Scientist: The target is the UPF0102 protein F2658_03100 from Actinomycetota, with this sequence: MVTKIELGKNGESLIADYLIKKGYEILARNWRIKGGEIDLIALAPNGVIVFVEVKSRSSQAFGHPLEAITPEKQSRLIRLSLAWLLENKKWNHPYRIDCAAVLMSSPPEIDYRAGVI

The starting design is a 74-residue minibinder: MTIIEKLRKAENLASAALVALAAKTGDKELMEKAYEAGKYGTKAINRVRAMYVKRYGPLSEEDKEILRSYLNQQ

The two are predicted to dock like this:
């Protein structure tokens, strides 16, 4: 049985590969500061920096819709995104926050939502 | 609304950071936009970011310290 930690890492890797195939460059994975973590940070082909929240579910979780990002989580993702931009001297750089849901079925199903926050 | 009231009532730390940054300049219009941006998400926050730099230039080291105090949590 794949652990919850391994399931999360597998989903993040699938989304990273998905983005790479679309021409994105992965800038960071599991970037962490006080108060939170960003799952993936990427550079889009059009030059936009993209912060990605990844949600993974196993097939045994059928019947439970993927939860919407709460207002509290939205606020945290915006804060973390700005913190990364500041630390990396990219304050004025255009950015976007995306959400990716992965159902770890056979084959895996990706639901990628750009600019959702 | 006073600066202190805006900081106290800001809905998130990103909005509070921008209010504090704008407050340094005395720019009441920008402070109000920063406060309101917390209600509307990334696009509104991005507009305030862009307005600050357009009006006052690239972030100074003082500006960065103000932002860090809010974005990295107190």
């Amino acid at each position: 049985m794949v652990t919850k930690i391994e399931l999360g890492k597998n989903g993040e890797s699938l989304i990273a590969d998905y983005l790479i195939k679309k021409g994105y460059e992965i800038l960071a994975r599991n970037w962490r500061i006080k108060g939170g973590e960003i799952d993936l940070i990427a550079l889009a082909p059009n030059g936009v920096i993209v912060f990605v929240e990844v949600k993974s579910r196993s097939s045994q979780a059928f019947g439970h819709p993927l939860e919407a990002i709460t207002p509290e989580k939205q606020s945290r993702l915006i804060r973390l995104s700005l913190a990364w931009l500041l630390e990396n001297k990219k304050w004025n750089h255009p950015y976007r926050i995306d959400c990716a849901a992965v159902l770890m079925s056979s084959p895996p199903e990706i639901d990628y939502r750009a600019g959702v926050i | 609304m006073t600066i202190i009231e805006k900081l106290r009532k800001a809905e998130n730390l990103a909005s509070a950071a921008l209010v504090a940054l704008a407050a340094k300049t005395g720019d009441k219009e920008l402070m109000e936009k920063a406060y309101e941006a917390g209600k509307y998400g990334t696009k509104a926050i991005n507009r305030v970011r862009a307005m600050y730099v357009k009006r006052y230039g690239p972030l100074s080291e003082e500006d960065k310290e103000i932002l860090r105090s809010y974005l990295n949590q107190q």

How does it sit?

Colleague: Every structure and outcome here is computed, not measured. The binder's Ala14 and Ile45 meet Ile78 on a target helix, and its Leu67 and Leu71 lie farther along that helix. Target Trp91, in a loop, is surrounded by binder Leu18, Arg49, Leu59, Leu67 and Leu71. The binder's fourth helix also contacts Tyr95 on a target strand.

Scientist: What happens with p.Leu59Ser and p.Leu71Ile in the binder?

Colleague: Predicted affinity decreases sharply. Leu59, in a binder loop, normally touches target Trp91, while Leu71 in the fifth helix contacts target Arg79, Leu82, Ala83 and Trp91. The variant cannot be placed reliably. A small polar serine and a differently branched isoleucine may both loosen this hydrophobic cluster. The starting design remains the incumbent, our best so far.

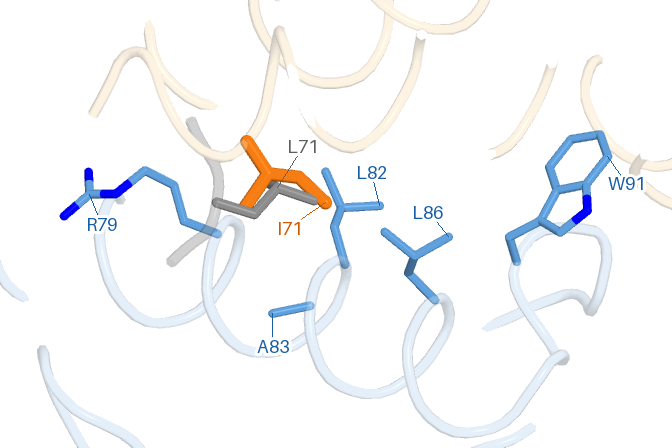
The binder replacement p.Leu71Ile, with the old side chain gray, the new one orange, and target residues including Arg79, Leu82 and Trp91 blue. Only one of the repeated predictions is pictured each time, with dashes for its possible hydrogen bonds; only those that persist from model to model count as bonds in the text.

Scientist: And p.Arg49Pro with p.Lys64Asp?

Colleague: That variant ranks far worse, with no dependable pose. Binder Arg49 hydrogen-bonds to the backbone of target Trp91 and lies against Trp91 and Tyr95, while binder Lys64 meets target Leu86. Proline could disrupt the fourth helix, and aspartate lacks lysine's long nonpolar stem, but their effects cannot be separated.

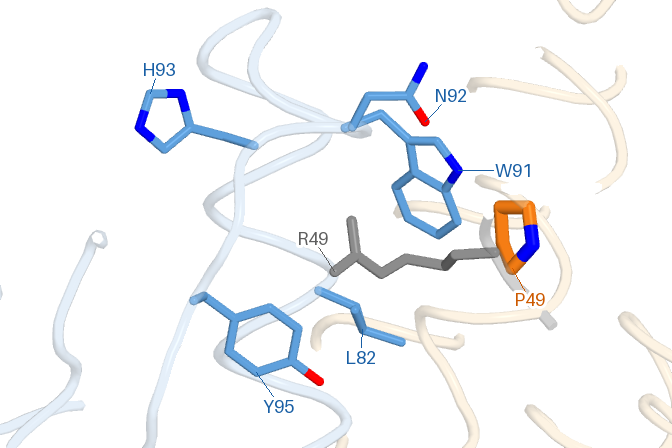
The p.Arg49Pro replacement laid onto the earlier pose, near target Trp91 and Tyr95.

Scientist: What about p.Arg49Trp alone?

Colleague: It is predicted to weaken binding greatly. The model finds no convincing arrangement, so the new contacts are unknown. A rigid indole probably fits poorly where a flexible, charged chain reaches the backbone of target Trp91.

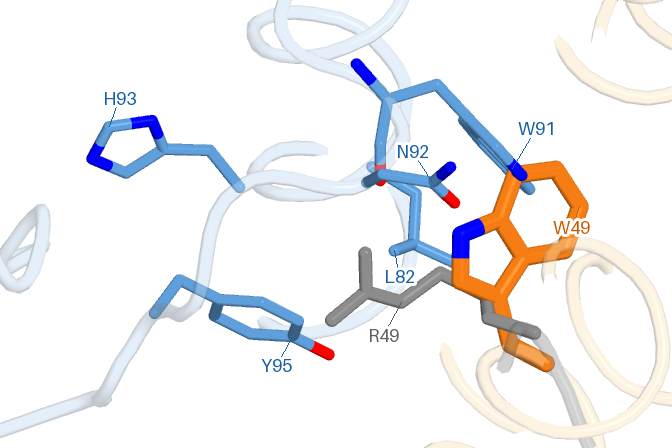
The p.Arg49Trp replacement overlaid on the earlier pose, beside target Trp91, His93 and Tyr95.

Scientist: How do p.Asn12Asp and p.Tyr40Leu fare?

Colleague: Predicted affinity increases greatly, and both enter the incumbent. In a binder loop, Asp12 only grazes target Ser75, which Asn12 rested against. In the third helix, Leu40 brushes target Gln74, where Tyr40 had no steady partner. Elsewhere, binder Gly38 gains a backbone hydrogen bond to target Gln74 and binder Arg68 meets target Leu86, while binder Asn46 loses its hydrogen bond to target Tyr95. The binder may settle differently, but the direct contacts explain little, and neither replacement can take sole credit.

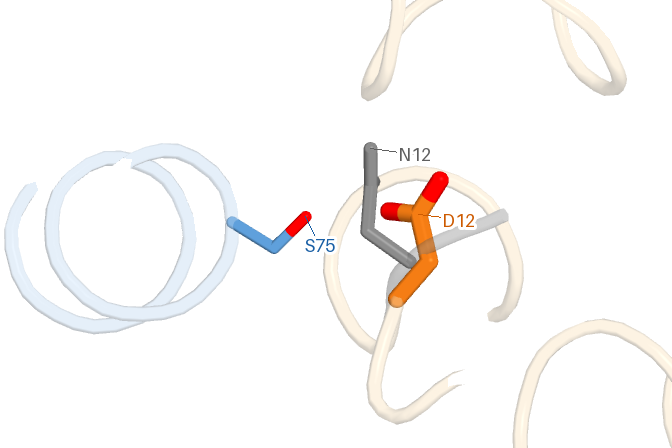
The p.Asn12Asp replacement beside target Ser75.

Scientist: On that background, what does p.Arg49Leu do?

Colleague: The predicted effect is strongly negative, and the pose becomes uncertain. Leucine offers hydrophobic surface for target Trp91 and Tyr95, but its side chain cannot make arginine's hydrogen bond. That suggests nonpolar contact is insufficient here.

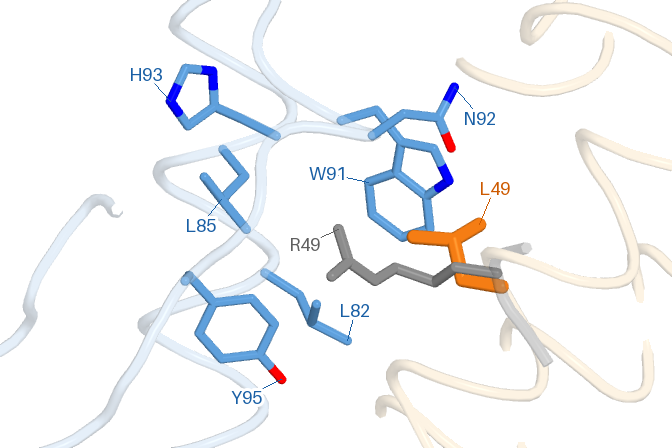
The p.Arg49Leu replacement laid onto the earlier pose, near target Leu85, Trp91 and Tyr95.

Scientist: And p.Glu11Phe together with p.Arg49Ala?

Colleague: They are computed to be highly unfavorable, leaving no reliable placement. Binder Glu11, in the first helix, only skims target Ser75. Alanine removes the side chain that reaches target Trp91 and Tyr95, a plausible cause given the other variants there, though phenylalanine may contribute.

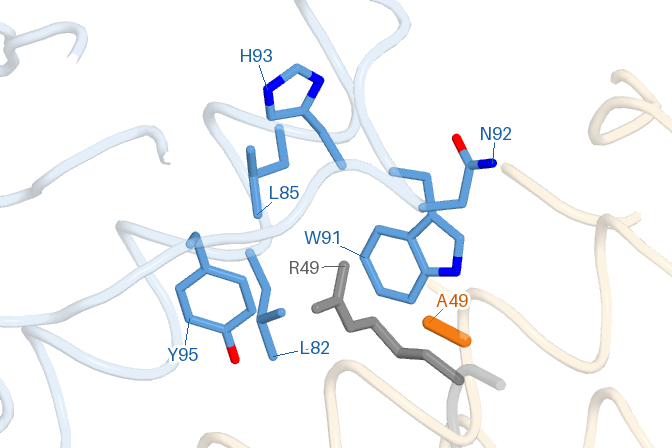
The p.Arg49Ala replacement with target Trp91, His93 and Tyr95.

Scientist: What comes of p.Ala14Met with p.Leu71Trp?

Colleague: The pair ranks far worse. Ala14, in the binder's second helix, sits against target Ile78, and binder Leu71 fits between the target helix and Trp91. Both replacements add bulk, so crowding is plausible, but there is no trustworthy pose to show it.

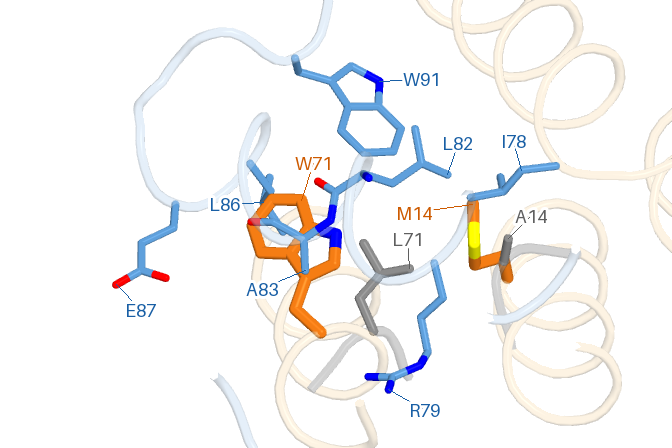
The p.Leu71Trp and p.Ala14Met replacements overlaid on the earlier pose, with target Ile78, Arg79, Leu82 and Trp91.

Scientist: How about p.Leu18Phe with p.Leu59Ser?

Colleague: Predicted affinity decreases steeply, and no clear pose emerges. Both binder leucines contact target Trp91. Phenylalanine may crowd that ring while serine leaves it uncovered. Serine at 59 has now appeared in two poor variants, though never alone.

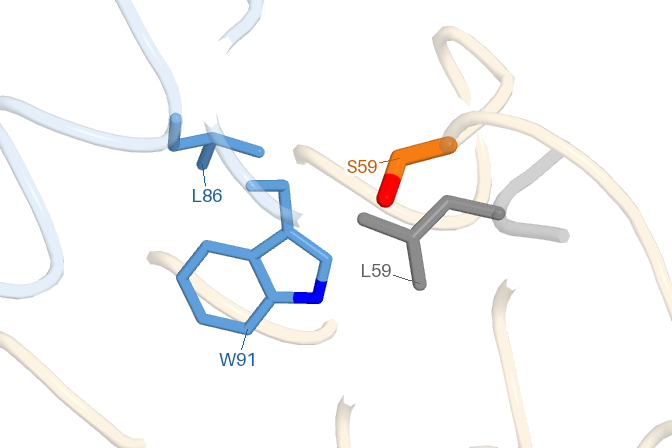
The p.Leu59Ser replacement near target Leu86 and Trp91.

Scientist: What do p.Gly38Leu and p.Arg68Met give?

Colleague: They are predicted to weaken binding. Binder Leu38 trades glycine's backbone hydrogen bond to target Gln74 for contact with Ser75 and Ile78. Binder Met68 keeps target Leu86 and adds Ala83 and Glu87. However, binder Ile45 loses target Ile78, and binder Leu71 loses target Trp91, so the new contacts may displace more useful ones.

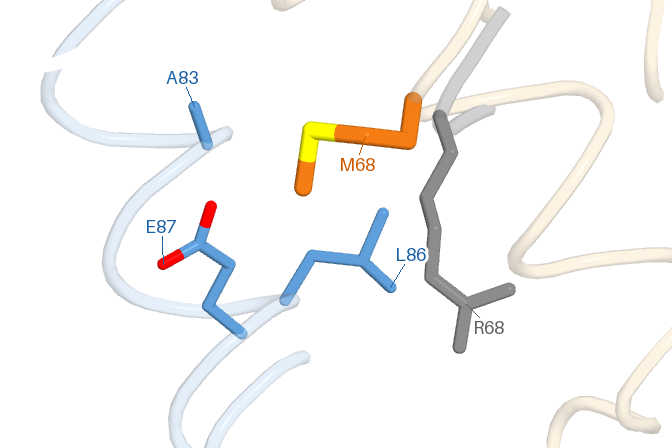
The p.Arg68Met replacement with target Ala83, Leu86 and Glu87.

Scientist: And p.Val53Asn?

Colleague: It ranks better and joins the incumbent. Valine in the binder's fourth helix simply rests against target Asn92. Asparagine keeps that contact and adds a hydrogen bond. Pairing two polar residues apparently outweighs the lost contact between binder Asn46 and target Tyr95.

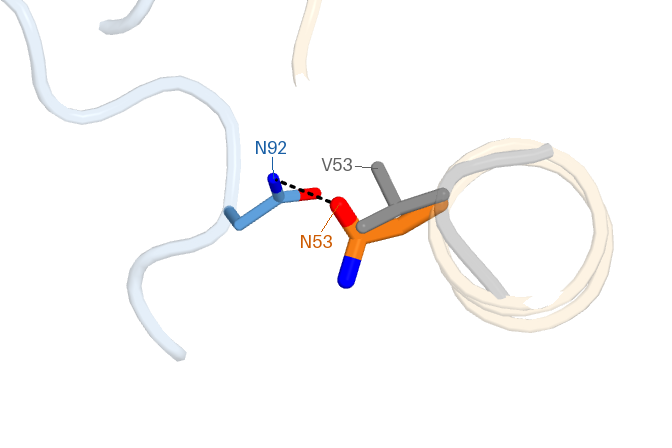
The p.Val53Asn replacement beside target Asn92.

Scientist: What about p.Leu67Ala with p.Gln74Gly, toward the binder's C-terminus?

Colleague: The predicted effect is large and negative. Binder Leu67 bridges target Leu86 and Trp91, whereas alanine scarcely reaches Leu86. The binder's Gln74 lies against target Lys34, while glycine only brushes Lys34 and Gly35. Binder Asn46 and Arg49 pick up target Tyr95 and Leu82 respectively, but that seems too little to repay the lost packing.

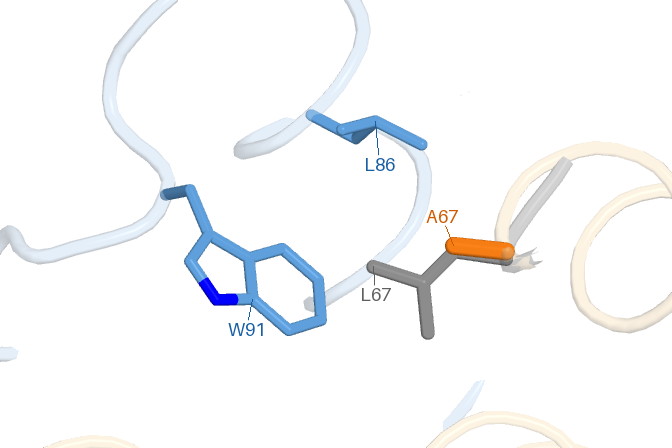
The p.Leu67Ala replacement with target Leu86 and Trp91.

Scientist: How does p.Leu18Lys with p.Leu71Phe compare?

Colleague: It ranks far worse and cannot be positioned with confidence. Lysine puts a charge where binder Leu18 covers target Trp91, and phenylalanine puts a broad ring where binder Leu71 meets target Arg79, Leu82 and Ala83. Either could spoil the fit.

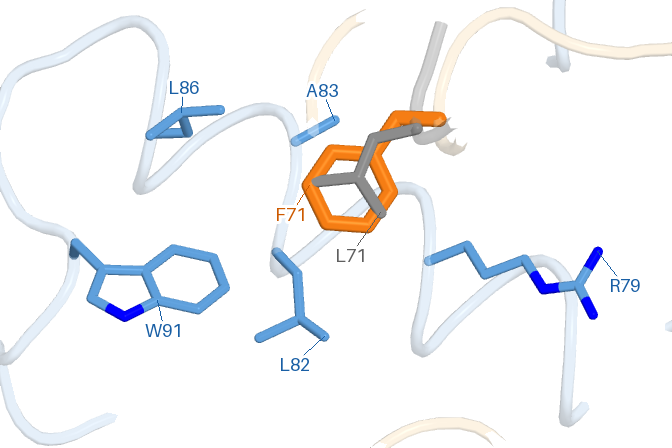
The p.Leu71Phe replacement near target Arg79, Leu82 and Ala83.

Scientist: And the charge reversal p.Lys54Glu?

Colleague: Predicted affinity is essentially unchanged, so the incumbent keeps Lys54. Neither side chain at this fourth-helix position makes lasting contact with the target, which probably explains the indifference.

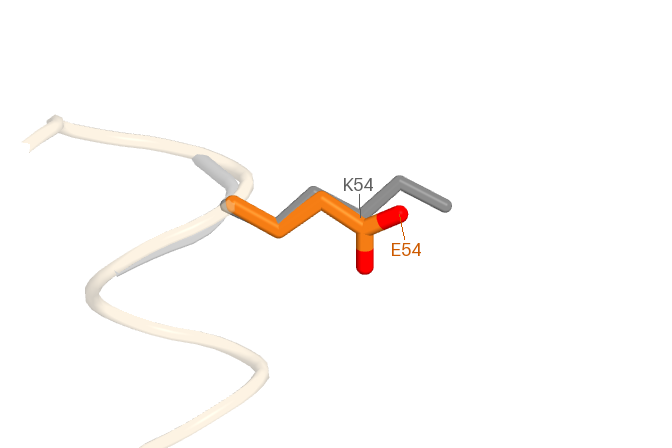
The p.Lys54Glu replacement, with no target residue close enough to draw.

Scientist: What happens with p.Ala14Phe and p.Asn53Ser?

Colleague: Together they are computed to be very unfavorable. Binder Phe14 keeps alanine's contacts with target Ile78 and Arg79 and adds Ser75 and Leu82, but binder Ser53 loses the hydrogen bond to target Asn92 and hardly reaches it. Binder Asp12 gains a hydrogen bond to target Ser75, while binder Gly38 and Lys39 lose their backbone bonds to target Gln74. The ring may shift the binder, serine may be too short, or both.

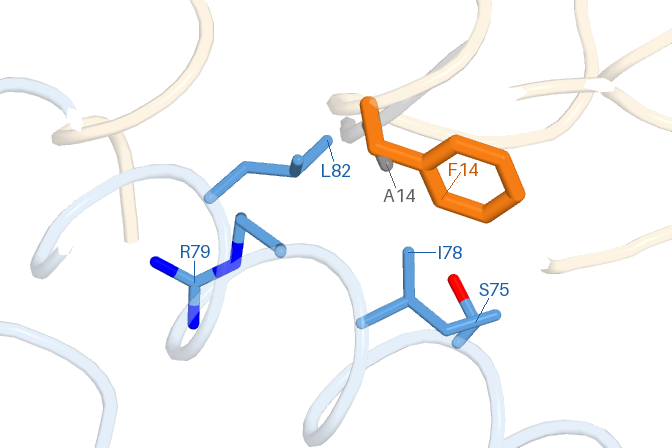
The p.Ala14Phe replacement among target Ser75, Ile78, Arg79 and Leu82.

Scientist: What about p.Arg49Lys with p.Asp63Ala?

Colleague: This variant is predicted to strengthen binding, and both replacements are carried forward. Like arginine in the preceding incumbent, Lys49 hydrogen-bonds to the backbones of target Trp91 and His93 and lies against Trp91 and Tyr95. Binder position 63, in the fifth helix, has no steady target contact either way. Binder Thr42 gains packing with target Ile97 and Ile117, and binder Ile45 with target Tyr95, although the backbone bonds to target Gln74 disappear. The fourth helix may be seated more snugly.

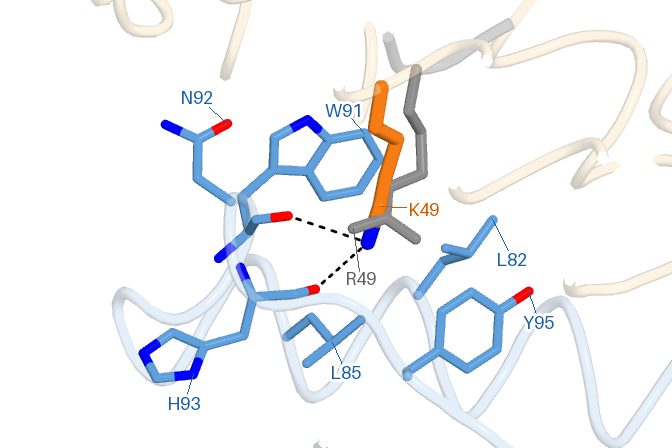
The p.Arg49Lys replacement with target Trp91, His93 and Tyr95.

Scientist: How do p.Glu11Tyr and p.Ile45Leu fare?

Colleague: Predicted affinity decreases substantially. Binder Ile45 contacts target Ile78, Leu82 and Tyr95, while leucine only grazes Ile78. Binder Tyr11 skims target Pro71 and Ser75, where glutamate had no steady partner. Other contacts shift both ways: binder Leu71 regains target Trp91, for example, but binder Thr42 loses target Ile97. Isoleucine's branching probably matters, though the pair doesn't isolate it.

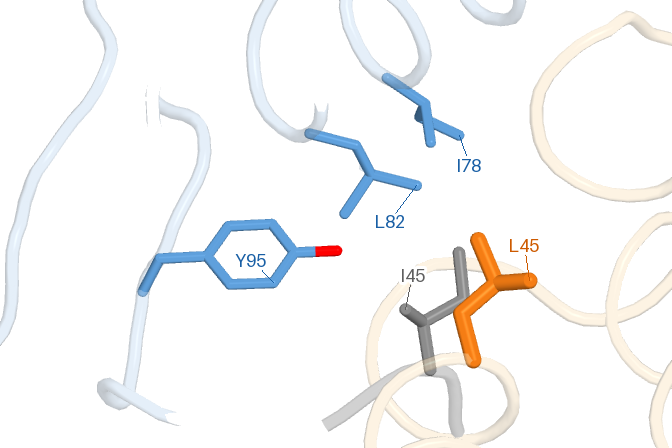
The p.Ile45Leu replacement near target Ile78, Leu82 and Tyr95.

Scientist: And p.Thr42Trp?

Colleague: It is computed to be unfavorable. Tryptophan keeps threonine's contacts with target Tyr95 and Ile117, including the hydrogen bond to the Ile117 backbone. It adds target Arg96 and Gly115, bonding to the latter's backbone too, but loses Ile97. Threonine's compact fit seems worth more than the wider reach.

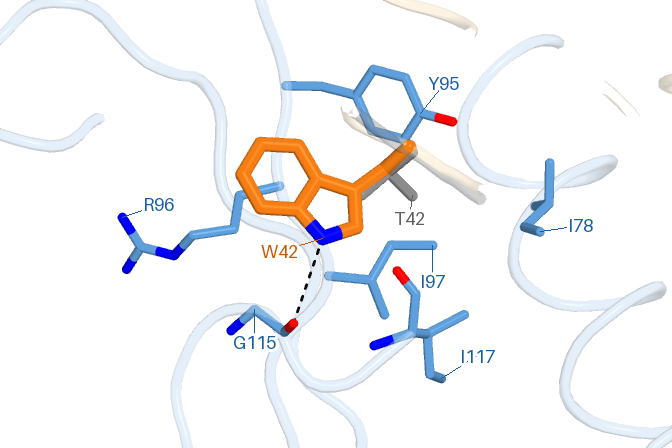
The p.Thr42Trp replacement with target Tyr95, Arg96, Ile97, Gly115 and Ile117.

Scientist: What does the reversion p.Lys49Arg do?

Colleague: It ranks worse, so lysine stays. With binder Ala63 held constant, this isolates a preference for lysine. Both side chains bond to the backbones of target Trp91 and His93 and touch Trp91 and Tyr95, so the contacts don't explain the difference.

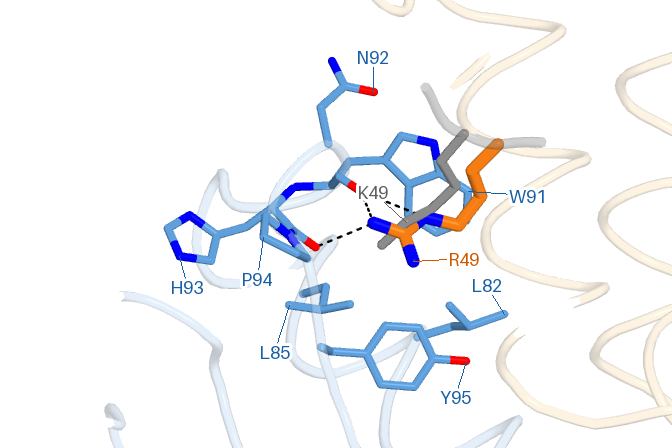
The p.Lys49Arg replacement beside target Trp91, His93, Pro94 and Tyr95.

Scientist: And p.Asn72Asp?

Colleague: The predicted effect is about neutral, and the incumbent stands. Asn72, in the binder's fifth helix, lightly touches target Ala83 and Glu87, while aspartate brushes only Ala83. Such marginal contacts probably contribute little.

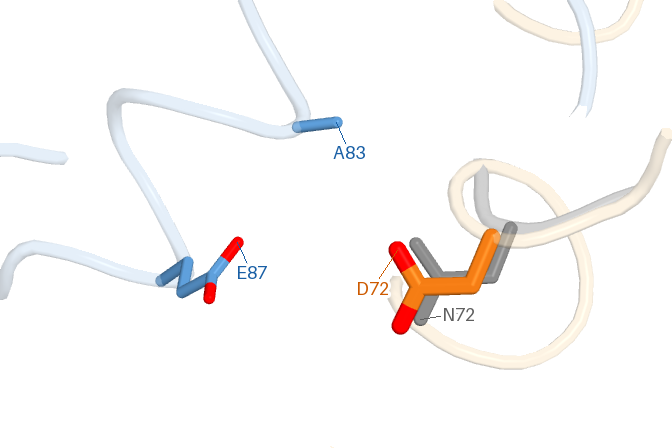
The p.Asn72Asp replacement near target Ala83 and Glu87.

Scientist: Which design is best overall?

Colleague: The one carrying p.Asn12Asp, p.Tyr40Leu, p.Arg49Lys, p.Val53Asn and p.Asp63Ala. It ranks far better than the start and has a confidently predicted interface. Its sequence is: MTIIEKLRKAEDLASAALVALAAKTGDKELMEKAYEAGKLGTKAINRVKAMYNKRYGPLSEEAKEILRSYLNQQ

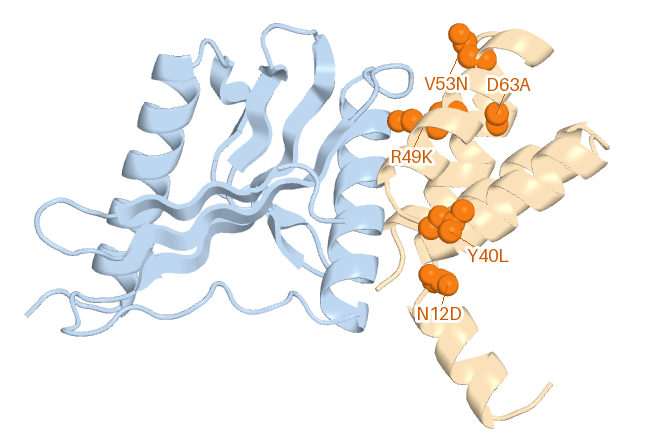
The whole final complex, with the target pale blue, the binder pale orange, and side chains that differ from the start as orange spheres.

Scientist: So what does this target want from a binder?

Colleague: The predictions favor leucines at binder positions 18, 59 and 67 around target Trp91, with binder Leu71, Ile45 and a small Ala14 along the target helix. Variants that enlarge, shrink or reshape these rank far worse, although each carries two replacements, so individual requirements remain inferences.

Along the target loop, they favor polar partners: a long, flexible, positive hydrogen-bond donor at binder position 49, preferably lysine, and asparagine at 53 facing target Asn92. At binder position 42, compact threonine suits target Tyr95, Ile97 and Ile117 better than tryptophan. Binder Asp12 and Leu40 are favored as a pair, while positions 54 and 72 tolerate the acidic residues tried.

The predictions argue against proline or hydrophobic side chains at binder position 49, against thinning the cover over target Trp91, and against adding bulk merely to touch more of the target.